# A nanobody against an ester cyclase from Chloroflexota

Target ester cyclase: MSNQQYKTIVRRVNEEAFSADGDLSVIDEFVAADLVDHTAPPHLQHGNASLKELALIWRRAFPDLKVTVHDIVAEDDLVVIAWSGGGTHLGELMGIPPTGKSGWMSGITFNRMQDGRIVERWGNNDQVGLFIQLGLMPAPAAG

Starting nanobody, numbered sequentially along its chain: DVQLQASGGGSVQAGGSLRLSCVASQNISSSNIMGWYRQVPGSQRERVALILEDLILYAGSVEGRFTISRDNAKNSIYLQMNNLKPEDSAVYYCRAGLGESYWGQGTQVTVSS

Predicted structure:
């Protein structure tokens, strides 16, 4: 498969799964059943079913959730995206009651490809920045 | 609800051809994942062909013999199956990603040796 095809797959998976009006079937088609997702909470790190559950958790917490891939590079079997996502916190997020506030975060996610499917994910995102925006964490003290 | 209606199955001799059609009850676009799957009794469904924008994927066992196509004006996808073999005998299902995943009712393909 070409690097452009890999980029299309990874962009569509991330934008569709983590946008409230997106098509979750991208996970069934393009994410391996034995996925390892190092970015997820420990109980959701294995399998494409876990990625689908993670997507549903974020969608339920943010009914207007939108994720956009801004930059994407590919080399060999590796695709790396720079993305941002956010919305309004109107539902429960992993036991946290809705705050009613809006927020966003950015992230960088590495995706390993095999046979047209994502088999491994890792990276980082600015979840602390999001939680500060939602009033769930204090901003770092000035000076 | 979205409904998918698959048709075009039947019985043919090995080496023959069939054309499957799948019509969606809702408008489709090139950005929607569409595909064909097949299942024999006692086995899991396997992906035969998938189309998304200009991305087209085929199972290795059908590559070069099957062609998926899409006609958005008719809300339809097609599977042209050439040089059919007995091992292609299965119930064929179409699938569409329209916010959620929807499946058609299968259409039987039977290839005699």
């Amino acid at each position: 498969m070409s690097n452009q095809q890999y980029k299309t797959i990874v962009r569509r998976v991330n934008e569709e799964a983590f946008s409230a009006d997106g098509d979750l079937s991208v996970i069934d088609e393009f994410v391996a059943a034995d996925l390892v997702d190092h970015t997820a909470p420990p109980h959701l790190q294995h399998g494409n079913a876990s990625l689908k559950e993670l997507a549903l958790i974020w969608r339920r917490a943010f009914p207007d959730l939108k994720v956009t891939v801004h930059d994407i590079v590919a080399e060999d079997d590796l695709v790396v995206i720079a993305w941002s996502g956010g919305g309004t916190h109107l539902g429960e997020l992993m036991g946290i009651p809705p705050t009613g506030k809006s927020g966003w975060m950015s992230g960088i996610t590495f995706n390993r490809m095999q046979d047209g499917r994502i088999v491994e994910r890792w990276g980082n995102n600015d979840q602390v920045g999001l939680f500060i925006q939602l009033g769930l964490m204090p901003a770092p003290a000035a000076g | 609800d979205v409904q998918l209606q698959a048709s075009g199955g039947g019985s043919v001799q090995a080496g023959g051809s069939l054309r499957l059609s799948c019509v969606a009850s809702q408008n489709i676009s090139s950005s929607n994942i569409m595909g064909w799957y097949r299942q024999v009794p006692g086995s899991q469904r396997e992906r035969v062909a998938l189309i998304l924008e200009d991305l087209i994927l085929y199972a290795g066992s059908v590559e070069g013999r099957f062609t998926i196509s899409r006609d958005n004006a008719k809300n339809s996808i097609y599977l042209q199956m050439n040089n059919l073999k007995p091992e292609d005998s299965a119930v064929y299902y179409c699938r569409a990603g329209l916010g959620e995943s929807y499946w058609g009712q299968g259409t039987q393909v039977t290839v005699s040796s």

All structures and binding outcomes here are computed predictions, and none comes from an experiment.

## The CDR loops opposite R12, D23 and F30

What do I33→L, E53→K and G99→A do to the starting nanobody?

Result: The calculation strongly disfavors this mutant, and no reliable pose emerges. In the starting design, binder I33 rests on target V26, E29 and F30, E53 forms a salt bridge with target R12, and G99 only grazes the target. Lysine facing arginine probably turns attraction into repulsion, though the other mutations may share the blame.

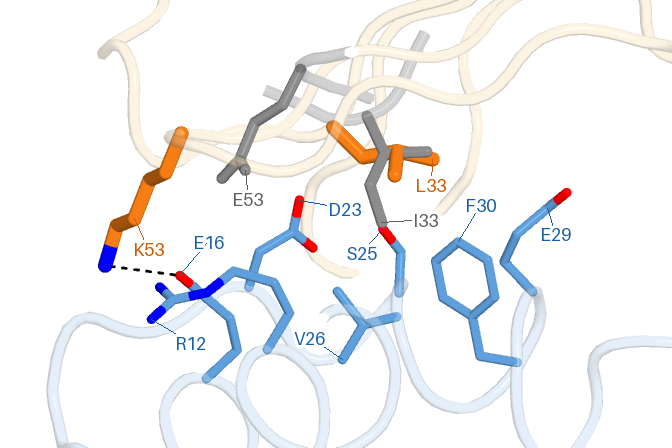
I33→L and E53→K near target R12, V26, E29 and F30, with old side chains gray, new ones orange and target residues blue. Throughout, dashed lines are the polar contacts of just the one model drawn; the discussion ignores those that don't recur across predictions.

How does the starting design take M34→L in CDR1, with G97→E and E100→R in CDR3?

Result: The mutant is inferior by the score, and its placement is uncertain. Binder M34 has no lasting target contact, while G97 and E100 only brush target D23. A glutamate at 97 might be repelled by that aspartate, but such faint contacts explain little.

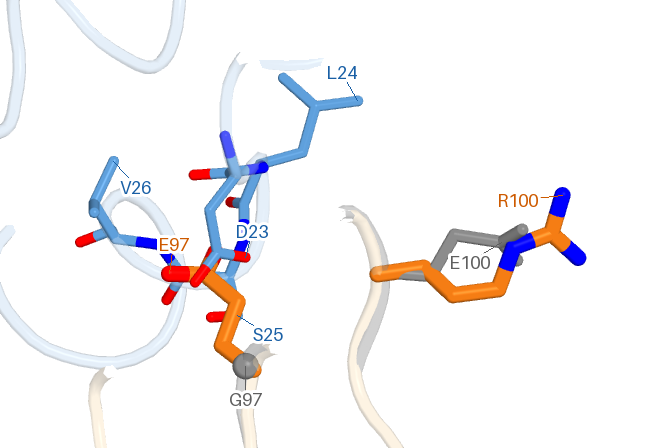
G97→E and E100→R, overlaid on the earlier pose, near target D23, L24, S25 and V26.

What happens with L50→K, L52→R and L55→F, all in CDR2?

Result: By the model, this mutant is much less likely to bind, and it finds no dependable pose. All three binder leucines lie against target F30, with L52 also meeting R12 and L55 meeting Q5 and I9. Two positive charges and a larger ring probably disrupt this hydrophobic cluster.

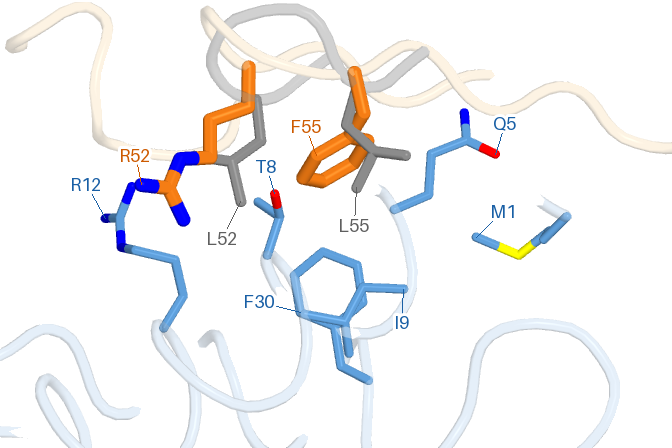
L55→F and L52→R, overlaid on the earlier pose, near target Q5, I9, R12 and F30.

And if L50→K comes with G97→Y and L98→H instead?

Result: The mutant is far inferior by the score, so the starting design remains the running best. The model cannot place it with confidence. Binder L50 sits on target E29 and F30, whereas G97 and L98 hardly reach the target. Lysine could in principle pair with E29, but burying its charge beside F30 may cost more. It is not tested alone.

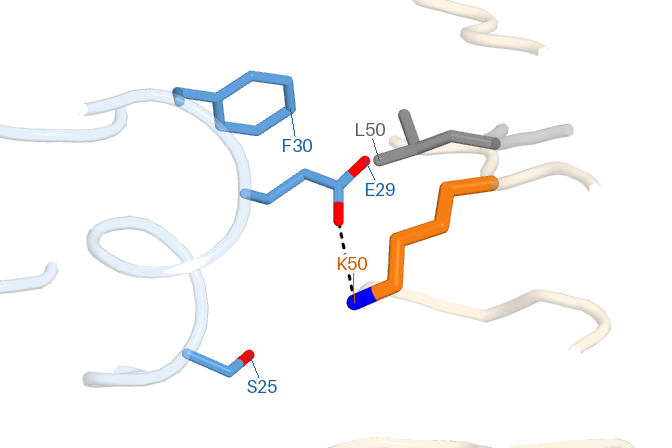
L50→K beside target S25, E29 and F30.

## CDR2 and CDR3 along the target's helices

What follows from S31→H, L50→V and E53→D?

Result: The calculation favors this mutant, which becomes the running best. Binder H31 keeps the backbone hydrogen bond to target R12, and D53 keeps the salt bridge to it. The smaller V50 touches E29 but no longer F30. New hydrogen bonds join binder R47 to the backbone of target D115, and the backbones of binder I56 and G99 to target Q5 and D23, while binder R95 loses its salt bridge to D28. The nanobody seems to settle differently, although this mutant alone cannot show which mutation is responsible.

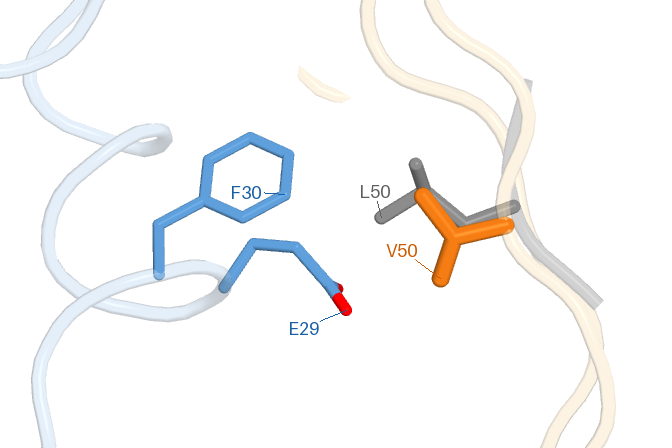
L50→V beside target E29 and F30.

What does V50→E do to the running best?

Result: It is strongly disfavored by the calculation, and the pose becomes unreliable. Binder V50 lies against target E29, so glutamate here probably forces two negative charges together.

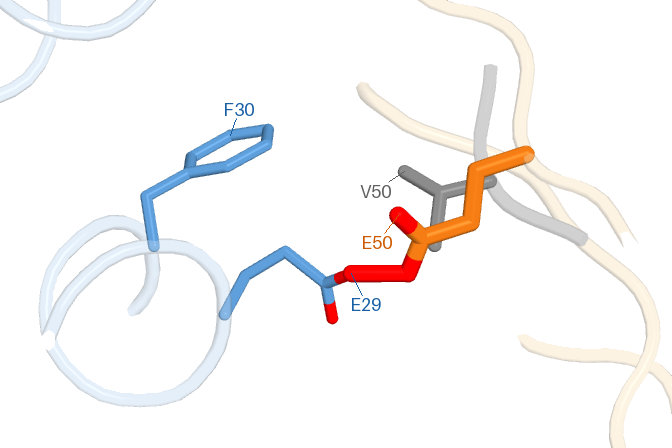
V50→E beside target E29 and F30.

How does CDR3 respond to G97→N, L98→V and G99→S?

Result: The model makes this mutant much less likely to bind. Binder N97 gains packing on target S25, but V98 has no stable contact, and S99 loses the backbone hydrogen bonds that G99 makes to D23 and L24. Binder S101 also loses its hydrogen bond to target D28. Glycine permits backbone angles that other residues resist, so the loop may have lost a shape it needs.

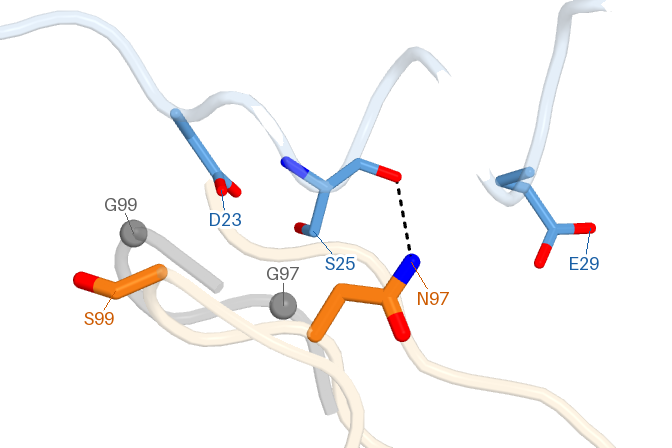
G99→S and G97→N near target D23, S25 and E29.

What about L55→H in CDR2?

Result: By the score it is far inferior, with no trustworthy pose. Binder L55 nestles against target Q5, I9 and F30. A flat, polar histidine ring probably fits this largely greasy patch poorly.

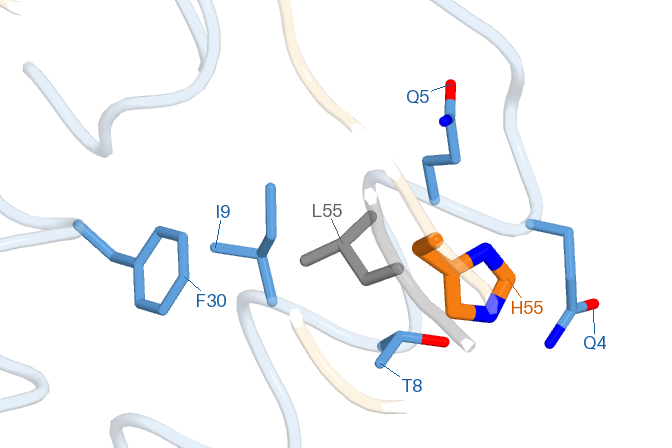
L55→H among target Q4, Q5, T8, I9 and F30.

What does V50→L, a return to the starting residue, bring?

Result: The calculation disfavors it by a wide margin. Binder L50 reaches target F30 again and the R95 salt bridge to D28 returns, but the hydrogen bonds from binder R47 to D115 and from I56 to Q5 disappear. This single reversal suggests that valine matters to the earlier gain, perhaps because its shorter side chain lets the surrounding surfaces close up.

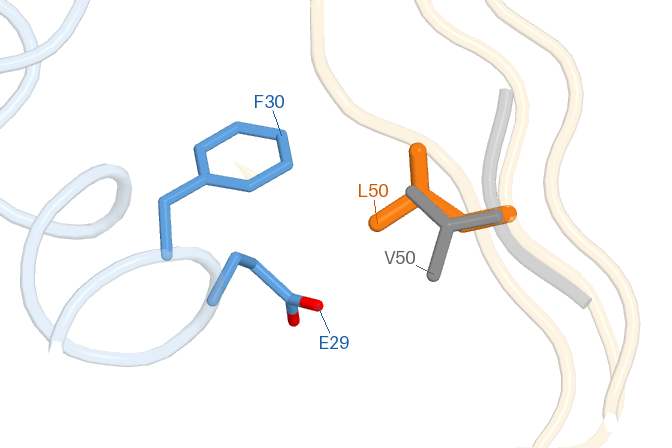
V50→L beside target E29 and F30.

## CDR1 and CDR3 around S25, V26 and D28

How do H31→S, I33→P and G97→S fare together?

Result: The mutant is about level by the score and is not carried forward. Binder S31 makes the same backbone hydrogen bond to target R12, P33 keeps V26 and F30 but leaves E29, and S97 leans on S25. Binder R47 gains contacts with target G116 and R117, while G99 loses its bond to L24. These gains and losses may cancel.

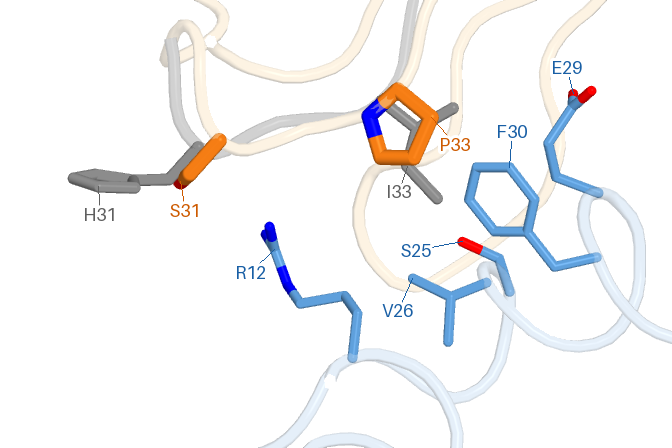
I33→P and H31→S near target R12, S25, V26, E29 and F30.

What does S101→T change in CDR3?

Result: This mutant is more likely to bind, by the model, and takes over as the running best. Threonine keeps the hydrogen bond to target D28 and adds packing against it, plausibly through its extra methyl group. Elsewhere, binder Y37 now presses on target E29 and hydrogen-bonds to R117, and V50 reaches F30.

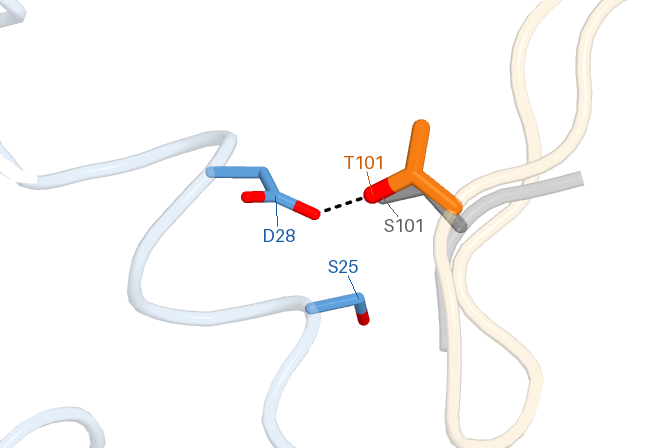
S101→T beside target S25 and D28.

What comes of combining I33→V, V50→L and G97→T?

Result: The combination is heavily disfavored by the calculation and yields no convincing pose. Binder positions 33 and 50 both meet target E29 and F30, so the mutations reshape a shared patch. Leucine at 50 is already costly alone, which makes it a likely contributor.

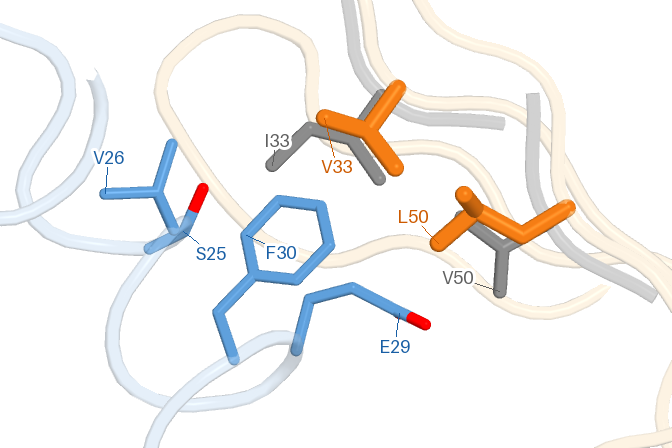
I33→V and V50→L near target S25, V26, E29 and F30.

And I33→N by itself?

Result: Superior by the score, this mutant becomes the running best. Binder N33 gives up the isoleucine's packing on target V26 and E29, keeps F30, and forms a hydrogen bond to S25. The position appears to straddle the edge of the hydrophobic patch, where an amide can find a polar partner.

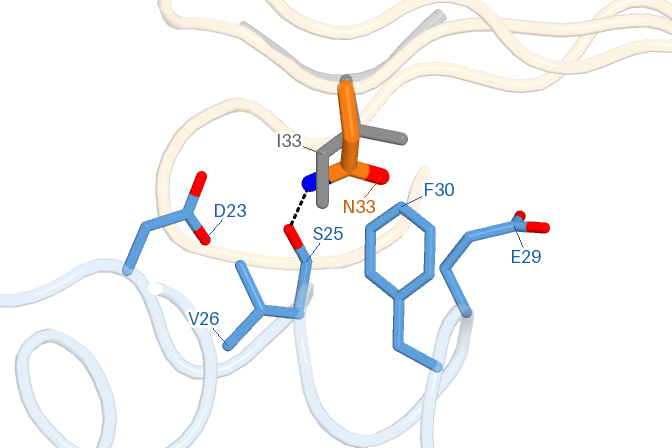
N33 replacing isoleucine near target D23, S25, V26, E29 and F30.

## Binder positions facing Q5, D23, D28 and E29

What is the effect of I56→T in CDR2?

Result: The calculation has no real preference, and I56 stays. This residue hydrogen-bonds to target Q5 through its backbone, which threonine does equally well. Binder H31 gains packing on target R12, while L55 slips off F30.

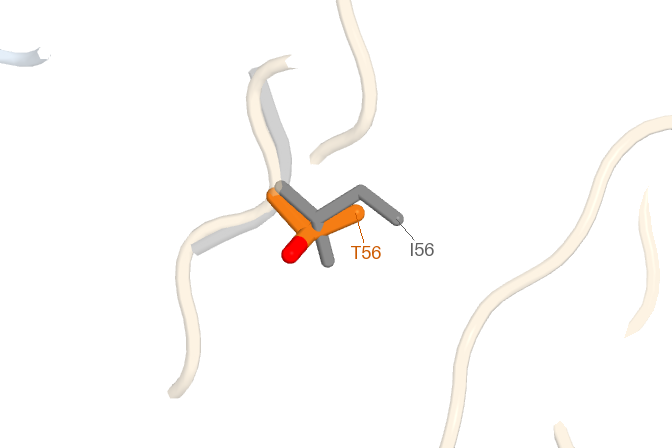
I56→T, with no target residue close enough to be drawn.

What happens with N32→S, V50→P and T101→G?

Result: By the model, the mutant is far less likely to bind, and its position on the target is unresolved. Binder N32 only skims target D23, but V50 rests on E29 and F30, and T101 holds D28. Glycine removes the side chain that holds D28, and proline may distort the backbone at 50, so either could contribute.

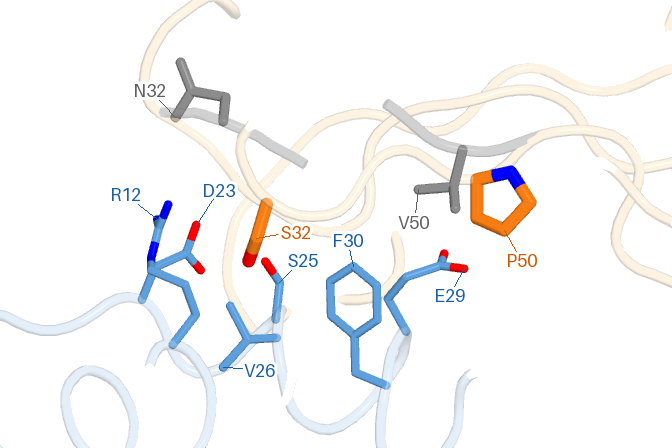
V50→P and N32→S, overlaid on the earlier pose, near target R12, D23, V26, E29 and F30.

How does L98→N fare in CDR3?

Result: It is roughly equal by the score, and L98 is kept. Either residue only brushes target D23 and S25, which may explain the tolerance. Binder G99 gains a backbone hydrogen bond with S25, while N33 loses contact with F30.

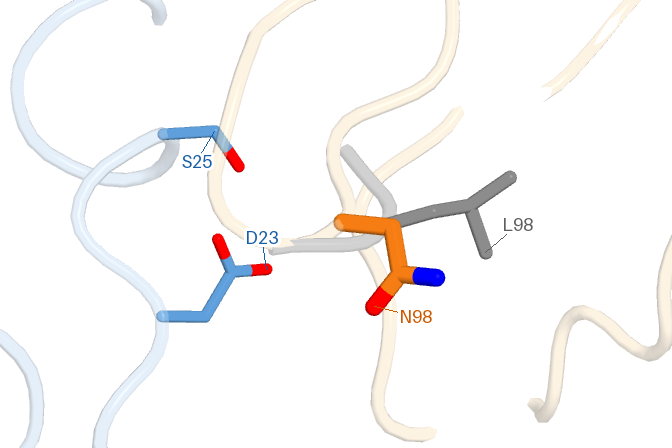
L98→N near target D23 and S25.

What does T101→N do?

Result: The calculation disfavors this mutant, so T101 remains. Binder N101 still lies against target D28 but loses the hydrogen bond that both serine and threonine make. A short side chain with a hydroxyl seems to suit this spot better than an amide.

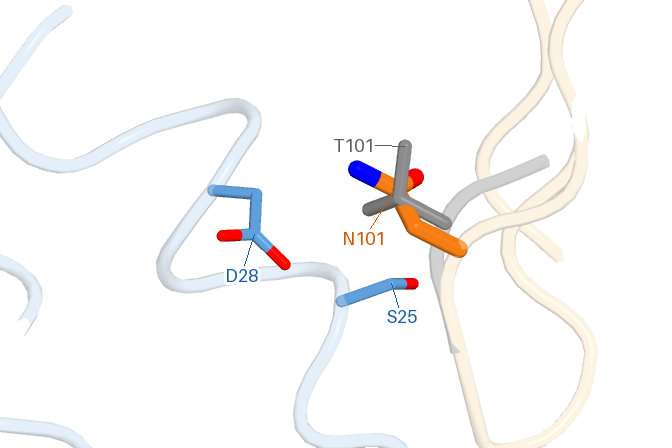
T101→N beside target S25 and D28.

## The interface as a whole

The overall best carries S31→H, I33→N, L50→V, E53→D and S101→T. The calculation strongly favors it over the start and is confident of its interface.

Final nanobody: DVQLQASGGGSVQAGGSLRLSCVASQNISSHNNMGWYRQVPGSQRERVAVILDDLILYAGSVEGRFTISRDNAKNSIYLQMNNLKPEDSAVYYCRAGLGETYWGQGTQVTVSS

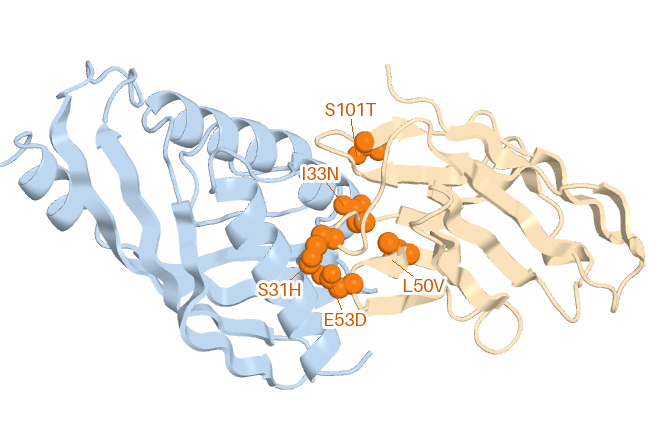
The final complex, with the target pale blue, the binder pale orange and side chains that differ from the start as orange spheres.

The predictions favor a hydrophobic cluster around target F30, built from a compact valine at binder position 50 and leucines at 52 and 55, the last also covering Q5, T8 and I9. Polar partners surround it. Target R12 pairs with an acidic residue at binder 53 and the backbone of 31, S25 with asparagine at 33, and D28 with threonine at 101. Target E29 is held by framework Y37 and R47 and by R95 of CDR3, contacts present throughout the improvements and never mutated. Binder 56 and 98 each tolerate a polar replacement.

The predictions argue against leucine or glutamate at binder 50, histidine at 55 and asparagine at 101. With less certainty, since these mutations appear only in combinations, they also discourage positive charges at 50, 52 or 53 and replacing G99, whose backbone bonds to target D23.